Fitting a nanobody to a MobA-like NTP transferase domain

How does a binder hold a surface that mixes small nonpolar side chains, charged groups and exposed backbone? Alanines offer little area to bury, while charges and backbone amides need new partners when they give up water. This is the problem posed by a site on a MobA-like NTP transferase domain-containing protein from Micrococcales, where an alanine-rich helix lies beside a strand and its neighbouring loops. The binding effects and structures described here may be plausible, but all are computed and none is measured.

The target sequence is: MSTPTGAPVFHVVVLAGGRSSRLGGTPKAGLRRDGRTLVELTVDAVQGAAGVVVVGPADLAIPAGVLRTREDPPFSGPAAGIAAGLAALEALSEADWTMTLACDMPEVARAVPLLLAAARAAPEADGHIGVTPEGRRQPLVALYRTEALRAAYADQDPTNRSVRSFTHDLLLQEVTVGEDATADVDTWDDVHTFRLS

The starting nanobody, of 122 residues, is: QVQLVESGGGVVQAGGSLRLSCAASGSDFLILRAAWYRQAPGNVRRLVAAIIIEDGSINYEDSVRGRFTISRDNAENTVSLQMNSLKPEDTAIYYCNVTYNPRPDDIIRRSWGQGTQVTVSS

Here is the predicted structure of the unmutated complex.
């Protein structure tokens, strides 16, 4: 009996702390489509992960078995969110890869298989970063080698710093993920477009 | 909040031993990971040893493997670091760190101790 070929072993950091001034400060992760929140939809997309942490407010409903944490101080930006997620995941058995996903991208699940396929094809890279067809890098839609990402964050204060400032020296391969996968929710028109409530 | 108090530091000759202890206290929490870090003057804080509570796995920095032993006592909520065959390069401030899940918030947090000095003389 053959065993399955080695799939990447990965953890996921789901960034769920986003707010939008154009939505009156609404916590985006709690917006719903067909009765499920954006955070639930994002977690569903990574059921093959060895561990998942949601970085966001304490009152978000999250699926069973998923870790919850928060950057300190709250609202310190996505680099701080990734750092908090990495710290929480240290409580789990090691994984070779850490995926970042922003749950305010309602179609981000489309990117997950593309990132995993890229890691299988090029396991030597420091990471695989989603890009739009126009070439815009998406550091919050990426699969990083865990050790490389941790080293990039070591002994640095991530508060109010960009994710790019922490990943710019990593050898990242670009993965075209389609414009739809990275479209985010920021306005009431977006809420209607994605059928959210 | 979990408060951590380290003890057991001091001055010791090269080749000697010390045992560091870290007592965790607070209301209703579950420790998920316990670790010791150290910071030498002019350097960054670095991991020395960690234990993951769920599966008991232990990780050591290469330079201390075989000389240092991390252990925990669930009944006393303490984490210890036995340091044998000490070298001058082990001189540092040692910090206890825990990752914990407080009730009822269920927001995973980290806590640090105040640090305890270890000085190894030649």
């Amino acid at each position: 009996m053959s065993t399955p070929t080695g799939a990447p072993v990965f953890h996921v950091v789901v960034l769920a702390g986003g707010r939008s001034s154009r939505l009156g400060g609404t916590p985006k992760a709690g917006l719903r489509r067909d009765g499920r929140t954006l955070v639930e939809l994002t977690v569903d997309a990574v059921q093959g992960a060895a561990g998942v942490v949601v970085v966001g407010p304490a009152d978000l409903a999250i699926p069973a078995g998923v870790l919850r944490t928060r950057e300190d101080p709250p609202f310190s930006g996505p680099a701080a969110g990734i750092a908090a997620g990495l710290a929480a995941l240290e409580a789990l058995s090691e994984a070779d890869w850490t995926m970042t996903l922003a749950c305010d991208m309602p179609e981000v699940a489309r990117a997950v298989p593309l990132l995993l396929a890229a890691a299988r094809a090029a396991p030597e890279a420091d990471g695989h970063i989603g890009v739009t067809p126009e070439g815009r890098r998406q550091p919050l839609v990426a699969l990083y080698r865990t050790e490389a990402l941790r080293a990039a964050y070591a002994d640095q204060d991530p508060t109010n710093r960009s994710v790019r400032s922490f990943t710019h020296d990593l050898l990242l391969q670009e993965v075209t993920v389609g414009e739809d996968a990275t479209a985010d929710v920021d306005t009431w028109d977006d809420v209607h477009t994605f059928r959210l409530s | 909040q979990v408060q951590l108090v380290e003890s057991g530091g001091g001055v010791v000759q090269a080749g000697g031993s010390l045992r560091l202890s870290c007592a965790a206290s607070g209301s209703d929490f579950l420790i998920l990971r316990a670790a010791w870090y150290r910071q030498a003057p002019g350097n960054v804080r670095r991991l020395v040893a960690a234990i993951i509570i769920e599966d008991g796995s232990i990780n050591y920095e290469d330079s201390v493997r075989g000389r240092f032993t991390i252990s925990r006592d669930n009944a006393e909520n303490t984490v210890s670091l036995q340091m044998n065959s000490l070298k001058p390069e082990d001189t540092a401030i040692y910090y206890c760190n825990v990752t914990y899940n407080p009730r009822p918030d269920d927001i995973i947090r980290r806590s640090w101790g105040q640090g305890t000095q270890v000085t190894v003389s030649s």

At the start, the binder's CDR3 loop meets the target strand. Binder I108 makes backbone hydrogen bonds with target R68 and T69 and rests against L67 and A88. Beside it, binder I107 lies on target A58, R68 and T69, and binder R110 on target A87. From CDR1 and CDR2, L32, R33 and I52 gather around target A91, and R33 forms a salt bridge with target E90. Binder D55 hydrogen-bonds to target S93, and framework V44 touches target D155.

Each design mutates the incumbent, the best binder so far, and is compared with it. Mutations carry forward only when a design becomes the new incumbent.

Would I108V be considered an affinity-maturing change? No, predicted affinity stays flat. Valine, one carbon shorter, trades contact with target L67 for contact with R68, while keeping A88 and both backbone hydrogen bonds. Like isoleucine, it branches at the beta carbon and suits an extended backbone, which may explain the tolerance.

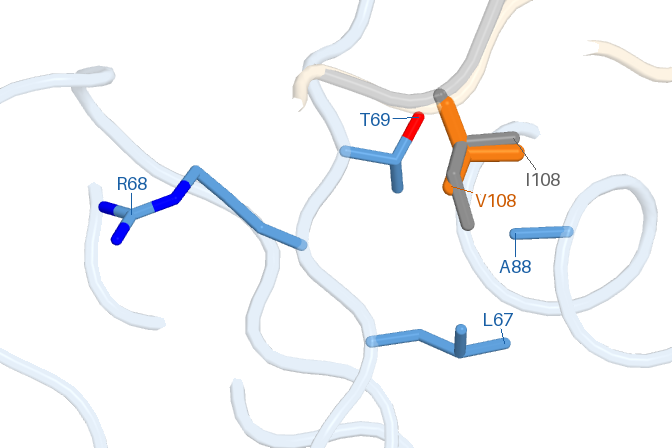
I108V beside target L67, R68, T69 and A88, with the old side chain in gray, the new one in orange and target residues in blue. In every panel, a dashed line is a polar contact in that particular model; the text goes by what most predictions agree on, which may be fewer bonds.

Could D55S with I108L cost the binder some of its grip? Yes, the modelled grip loosens. Serine in CDR2 loses the hydrogen bond that aspartate makes to target S93. Leucine keeps the backbone bonds and the contact with target L67, but leaves A88. Either loss could be responsible.

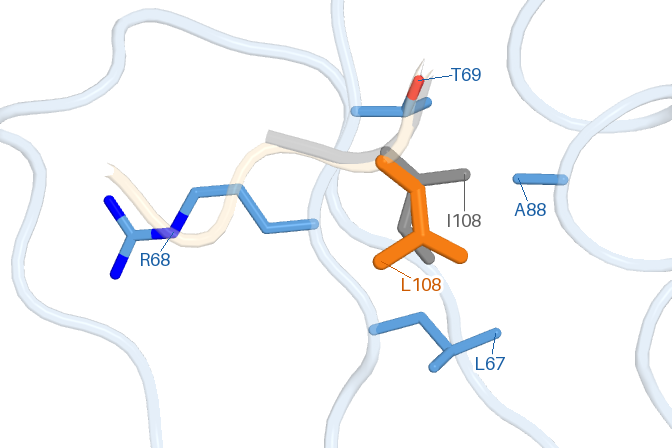
I108L with target L67, R68, T69 and A88.

Does D106G rate as positive, negative or null for affinity? Null, by the prediction. This CDR3 position only grazes target R68 with either residue. Although aspartate can pair with arginine, this one seems to contribute little.

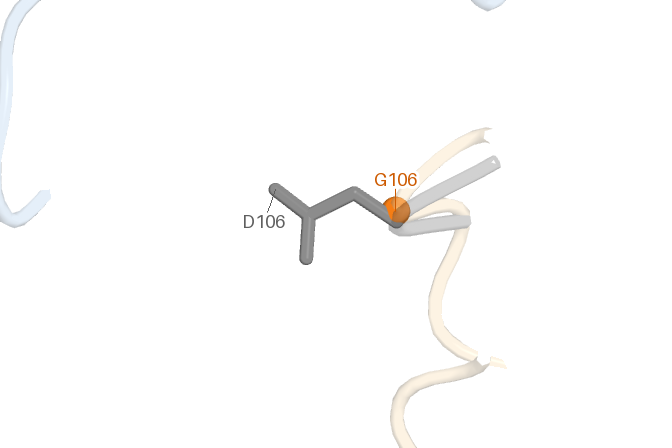
D106G, with no target residue near enough to be drawn.

What is the binding outcome of I52V? Predicted binding is unchanged. Isoleucine in CDR2 rests on target A91, whereas valine only brushes E90 and A91, so close packing here appears dispensable.

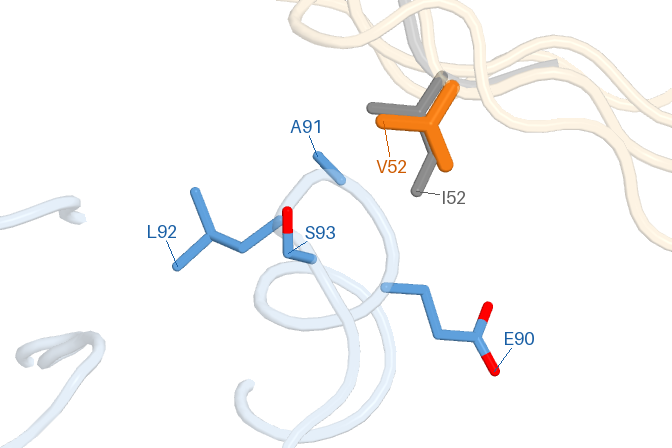
I52V with target E90, A91, L92 and S93.

Is R33Y with D105E likely to improve, impair or maintain binding? The pair is expected to impair it. The binder adopts a different pose, with tyrosine against target P74 and F75, and arginine's salt bridge to E90 and contact with A91 are gone. In CDR3, glutamate loses aspartate's faint contacts with target A58 and R68. The missing charge pair is a plausible cause, though neither mutation is tested alone.

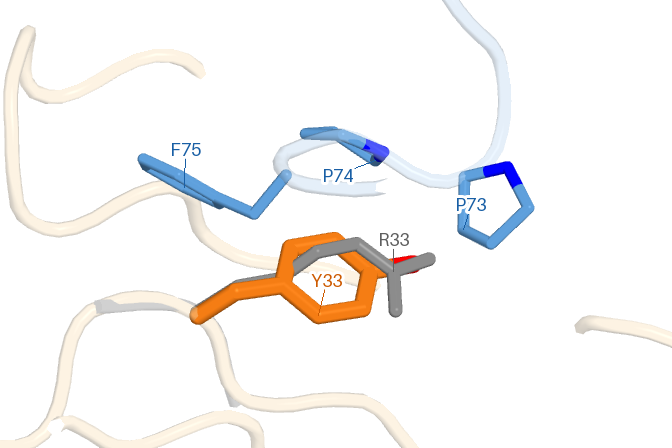
R33Y with target P73, P74 and F75, the old binder laid onto the new pose.

Do T99V, R103L and D106G together affect how the binder binds? They seem to: predicted binding improves, and this design becomes the incumbent. All three lie in CDR3. Valine replaces threonine's hydroxyl with a methyl and extends a light touch on target A91 to A87, A88 and E90, which may suit the alanine-rich helix. Position 103 has no lasting contact before or after, position 106 still grazes target R68, and binder R33 stops packing against target A91. D106G is neutral alone, but this design cannot divide the credit.

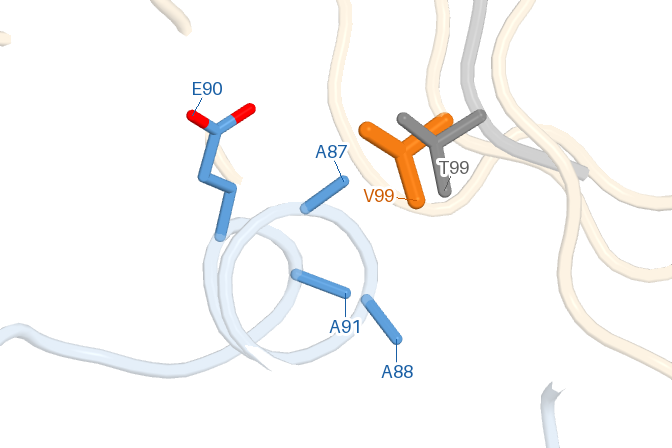
T99V with target A87, A88, E90 and A91.

Would I108V mature affinity in this new background? No, computed affinity again stays flat. Valine gives up target L67 but holds A88 and the backbone bonds to R68 and T69. The incumbent keeps isoleucine.

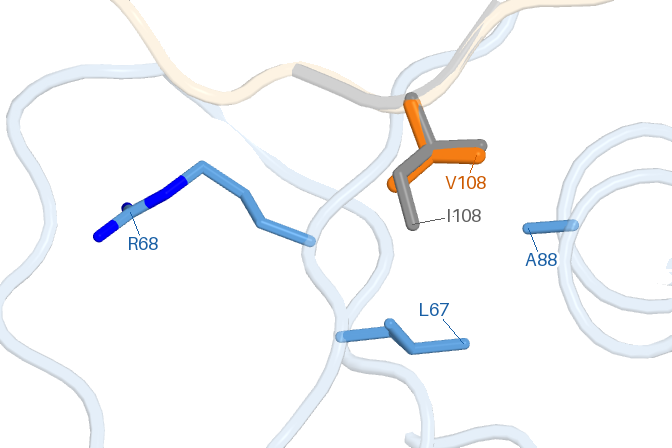
I108V with target L67, R68 and A88.

Could L30S cost the binder some grip? No, the predicted grip stays as before. Neither leucine nor serine at this CDR1 position makes steady contact with the target, which fits the indifference to size and polarity.

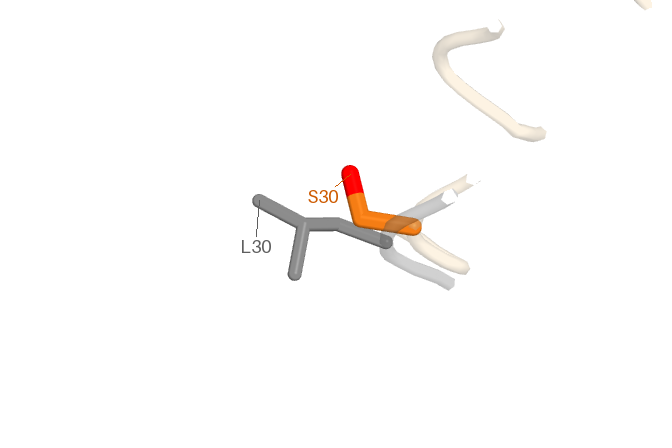
L30S, with no target residue close enough to show.

Is P104E positive, negative or null for affinity? Positive, according to the prediction, and the design takes over as incumbent. Neither residue has a lasting target contact, so contacts do not explain the gain. Removing proline's ring may let CDR3 settle differently, or the added negative charge may help from a distance.

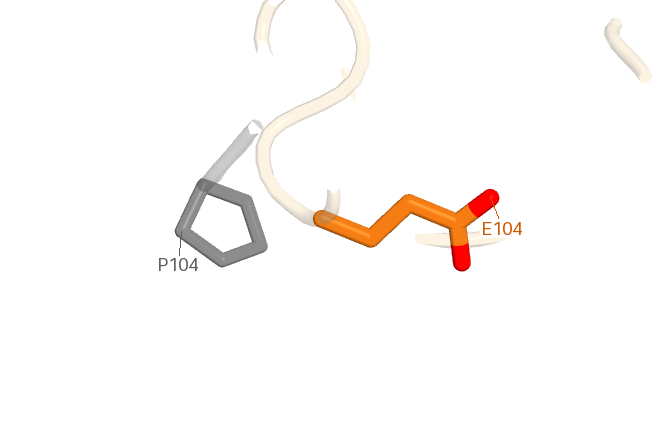
P104E, with no target residue within drawing range.

How would you characterise the outcome of D105K, I107L and R110N? Predicted binding is severely impaired. In the incumbent, R110 rests on target A87 and by now also forms a salt bridge with E90. The shorter, neutral asparagine loses that bridge and scarcely reaches A87. Lysine at 105 loses the faint contacts with target A58 and R68, and its charge could be unwelcome near that arginine. At 107, both residues lie against target A58, R68, T69 and R70, so suspicion falls mainly on the two charge changes.

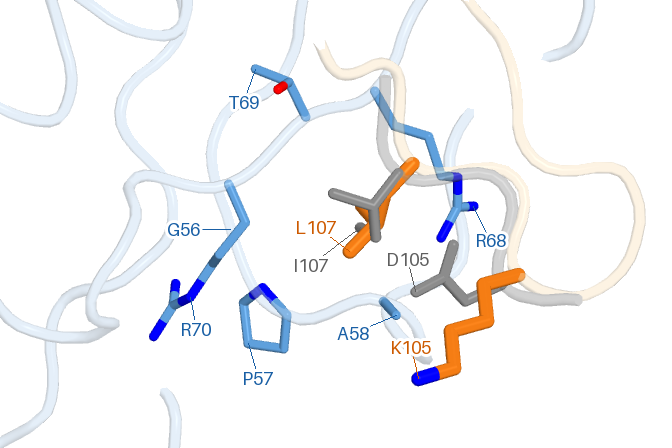
I107L and D105K with target G56, P57, A58, R68, T69 and R70.

Would you estimate that L32F improves, impairs or maintains binding? It is predicted to impair it greatly. Both side chains at this CDR1 position rest on target A91, and binder V99 even gains closer contact with that alanine. The contacts do not account for the drop, though a rigid aromatic ring may fit poorly where leucine sits.

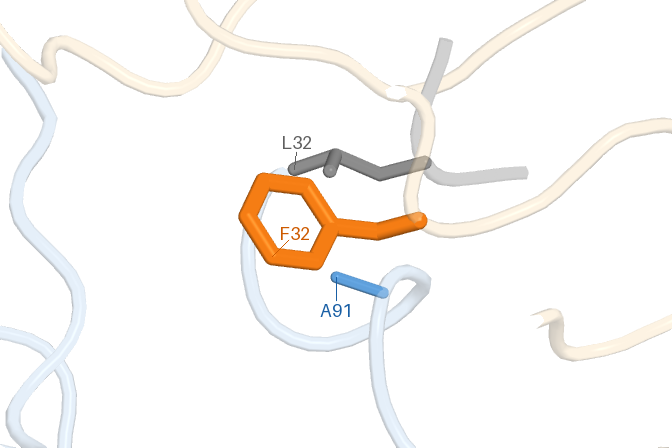
L32F with target A91.

Does D105T with I107L affect binding? It seems to: modelled binding improves, and both mutations enter the incumbent. Threonine removes a negative charge and keeps a light touch on target A58, but none on R68. Leucine meets the same target residues as isoleucine, A58, R68, T69 and R70, and its different branching may fit them better. Either mutation could supply the gain. The result also suggests that I107L is not what spoils the design containing D105K and R110N.

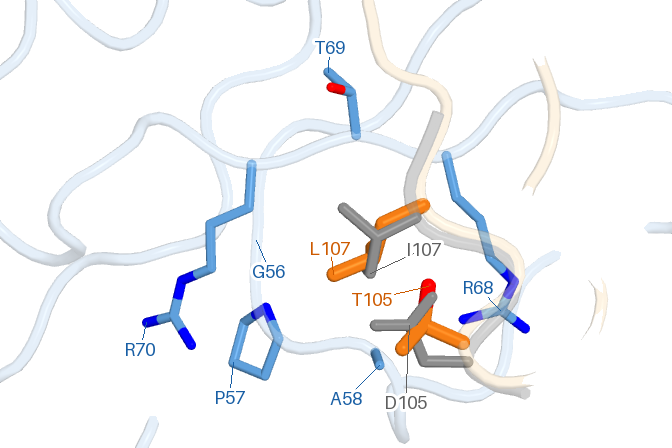
I107L and D105T with target G56, P57, A58, R68, T69 and R70.

Would the reversion V99T count as affinity-maturing? No, it erodes predicted affinity. Threonine still brushes target A87, E90 and A91 but loses A88. This isolates position 99, and since the two side chains are nearly the same shape, the likely lesson is that a methyl suits these alanines better than a hydroxyl does.

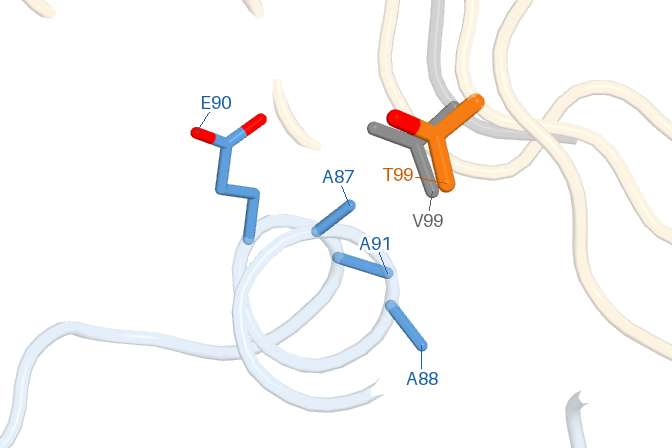
V99T with target A87, A88, E90 and A91.

Could N97K, T105F and I108Y cost the binder some grip? Yes, the predicted grip loosens drastically. In the incumbent's CDR3, N97 grazes target E90, T105 grazes target A58, and I108 sits against target L67 and A88 while bonding to the strand. With all three enlarged, no reliable pose emerges, so new contacts cannot be assigned. Crowding is one possible cause.

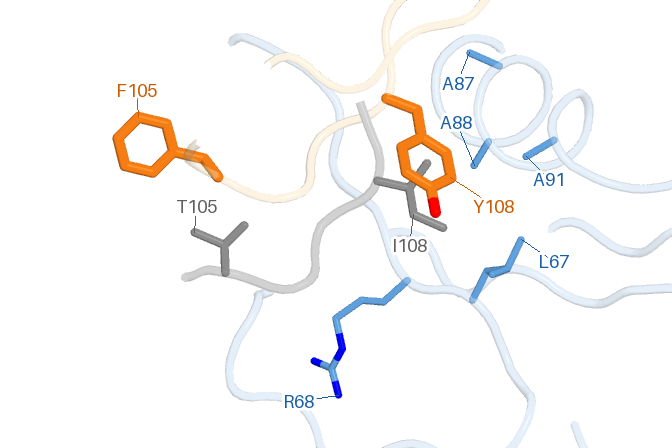
I108Y and T105F with target L67, R68, A87, A88 and A91.

Does L107T rate as positive, negative or null? Negative, in the computed comparison. Leucine spans target A58, R68, T69 and R70, while threonine retains only T69. Arginine side chains have nonpolar stems, and a short polar residue probably covers too little of such a surface.

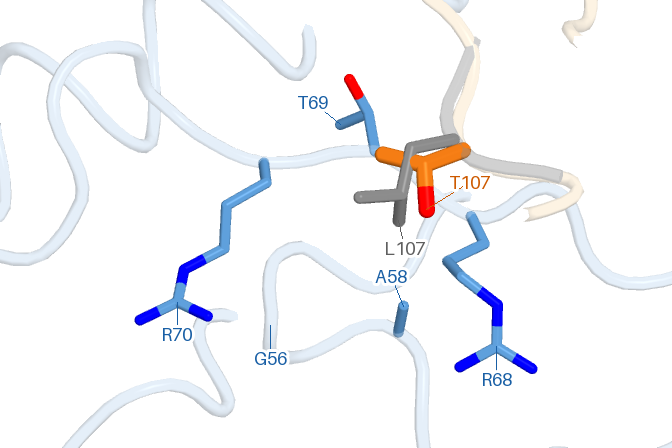
L107T with target G56, A58, R68, T69 and R70.

What binding outcome follows from G106A, L107W and R110K? Modelled binding is greatly impaired. Alanine grazes target R68 as glycine does, and lysine preserves both the contact with target A87 and the salt bridge to E90. Tryptophan keeps leucine's partners, adds target P57 and hydrogen-bonds to the backbone of G56. These contacts leave the loss unexplained. The ring's bulk, reduced loop flexibility or lysine's different geometry could each play a part.

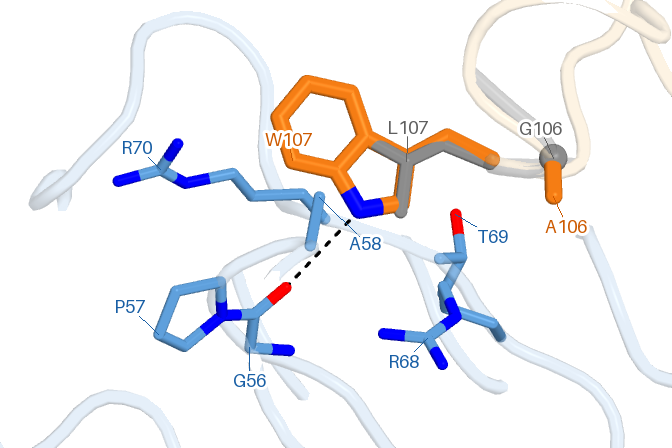
L107W and G106A with target G56, P57, A58, R68, T69 and R70.

Is V99N with I108Q likely to improve, impair or maintain binding? The pair is expected to impair it sharply. Asparagine replaces valine's light helix contacts with a hydrogen bond to the backbone of target A87. Glutamine keeps the strand bonds and the contact with target A88 and bonds to that alanine's backbone, but loses L67. Elsewhere, binder R33, V44 and I52 gain contact with target A91, D155 and L92, respectively. Amides must shed water to enter an interface, and on this nonpolar patch the new bonds may not repay that cost.

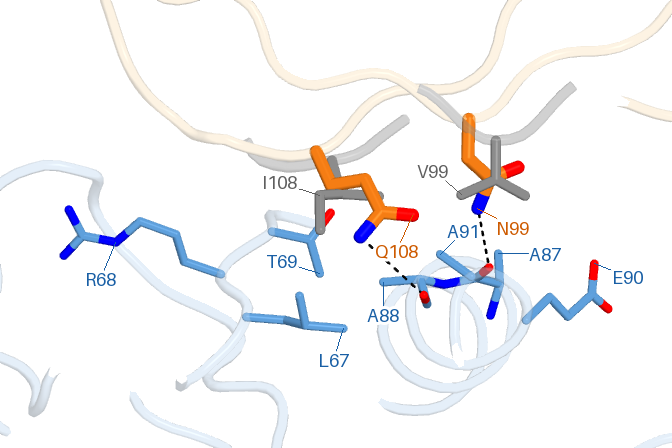
I108Q and V99N with target L67, R68, T69, A87, A88, E90 and A91.

The best design overall is the incumbent carrying T99V, R103L, P104E, D105T, D106G and I107L, all in CDR3. It is predicted to bind far better than the starting nanobody, and its interface is modelled with confidence.

Its sequence is: QVQLVESGGGVVQAGGSLRLSCAASGSDFLILRAAWYRQAPGNVRRLVAAIIIEDGSINYEDSVRGRFTISRDNAENTVSLQMNSLKPEDTAIYYCNVVYNPLETGLIRRSWGQGTQVTVSS

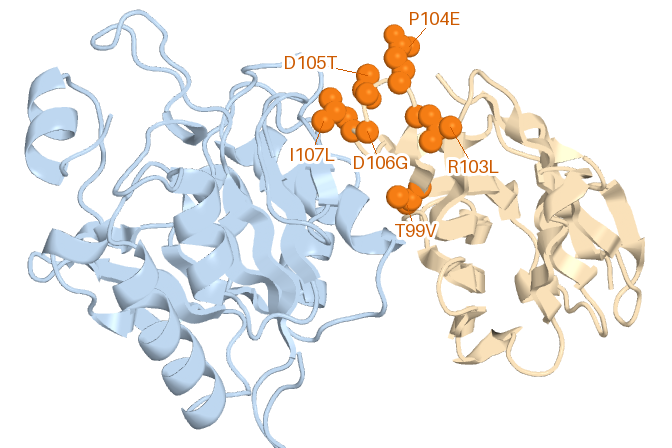
The whole final complex, with the target in pale blue, the binder in pale orange and the side chains that differ from the start as orange spheres.

Against this target, the predictions favor a CDR3 that bonds through its backbone to target R68 and T69 and presents medium-sized aliphatic side chains. That means leucine at binder position 107, isoleucine or valine at 108, and valine at 99 facing the helix alanines, with CDR1 leucine 32 on target A91. Polar contacts surround this core: binder R33 and R110 pair with target E90, binder R109 with target D72, and binder D55 with target S93. Glutamate is preferred to proline at binder position 104 despite making no steady contact, while positions 30 and 52 tolerate the smaller residues tried.

The predictions disfavor phenylalanine at binder position 32 and threonine at 99 or 107. With less certainty, because the mutations come in groups, they also argue against aromatics at 107 and 108, amides at 99 and 108, and replacing R33, D55 or R110. Extra contacts and hydrogen bonds are no guarantee of better predicted binding here, and matching the size and polarity of the site appears to matter more.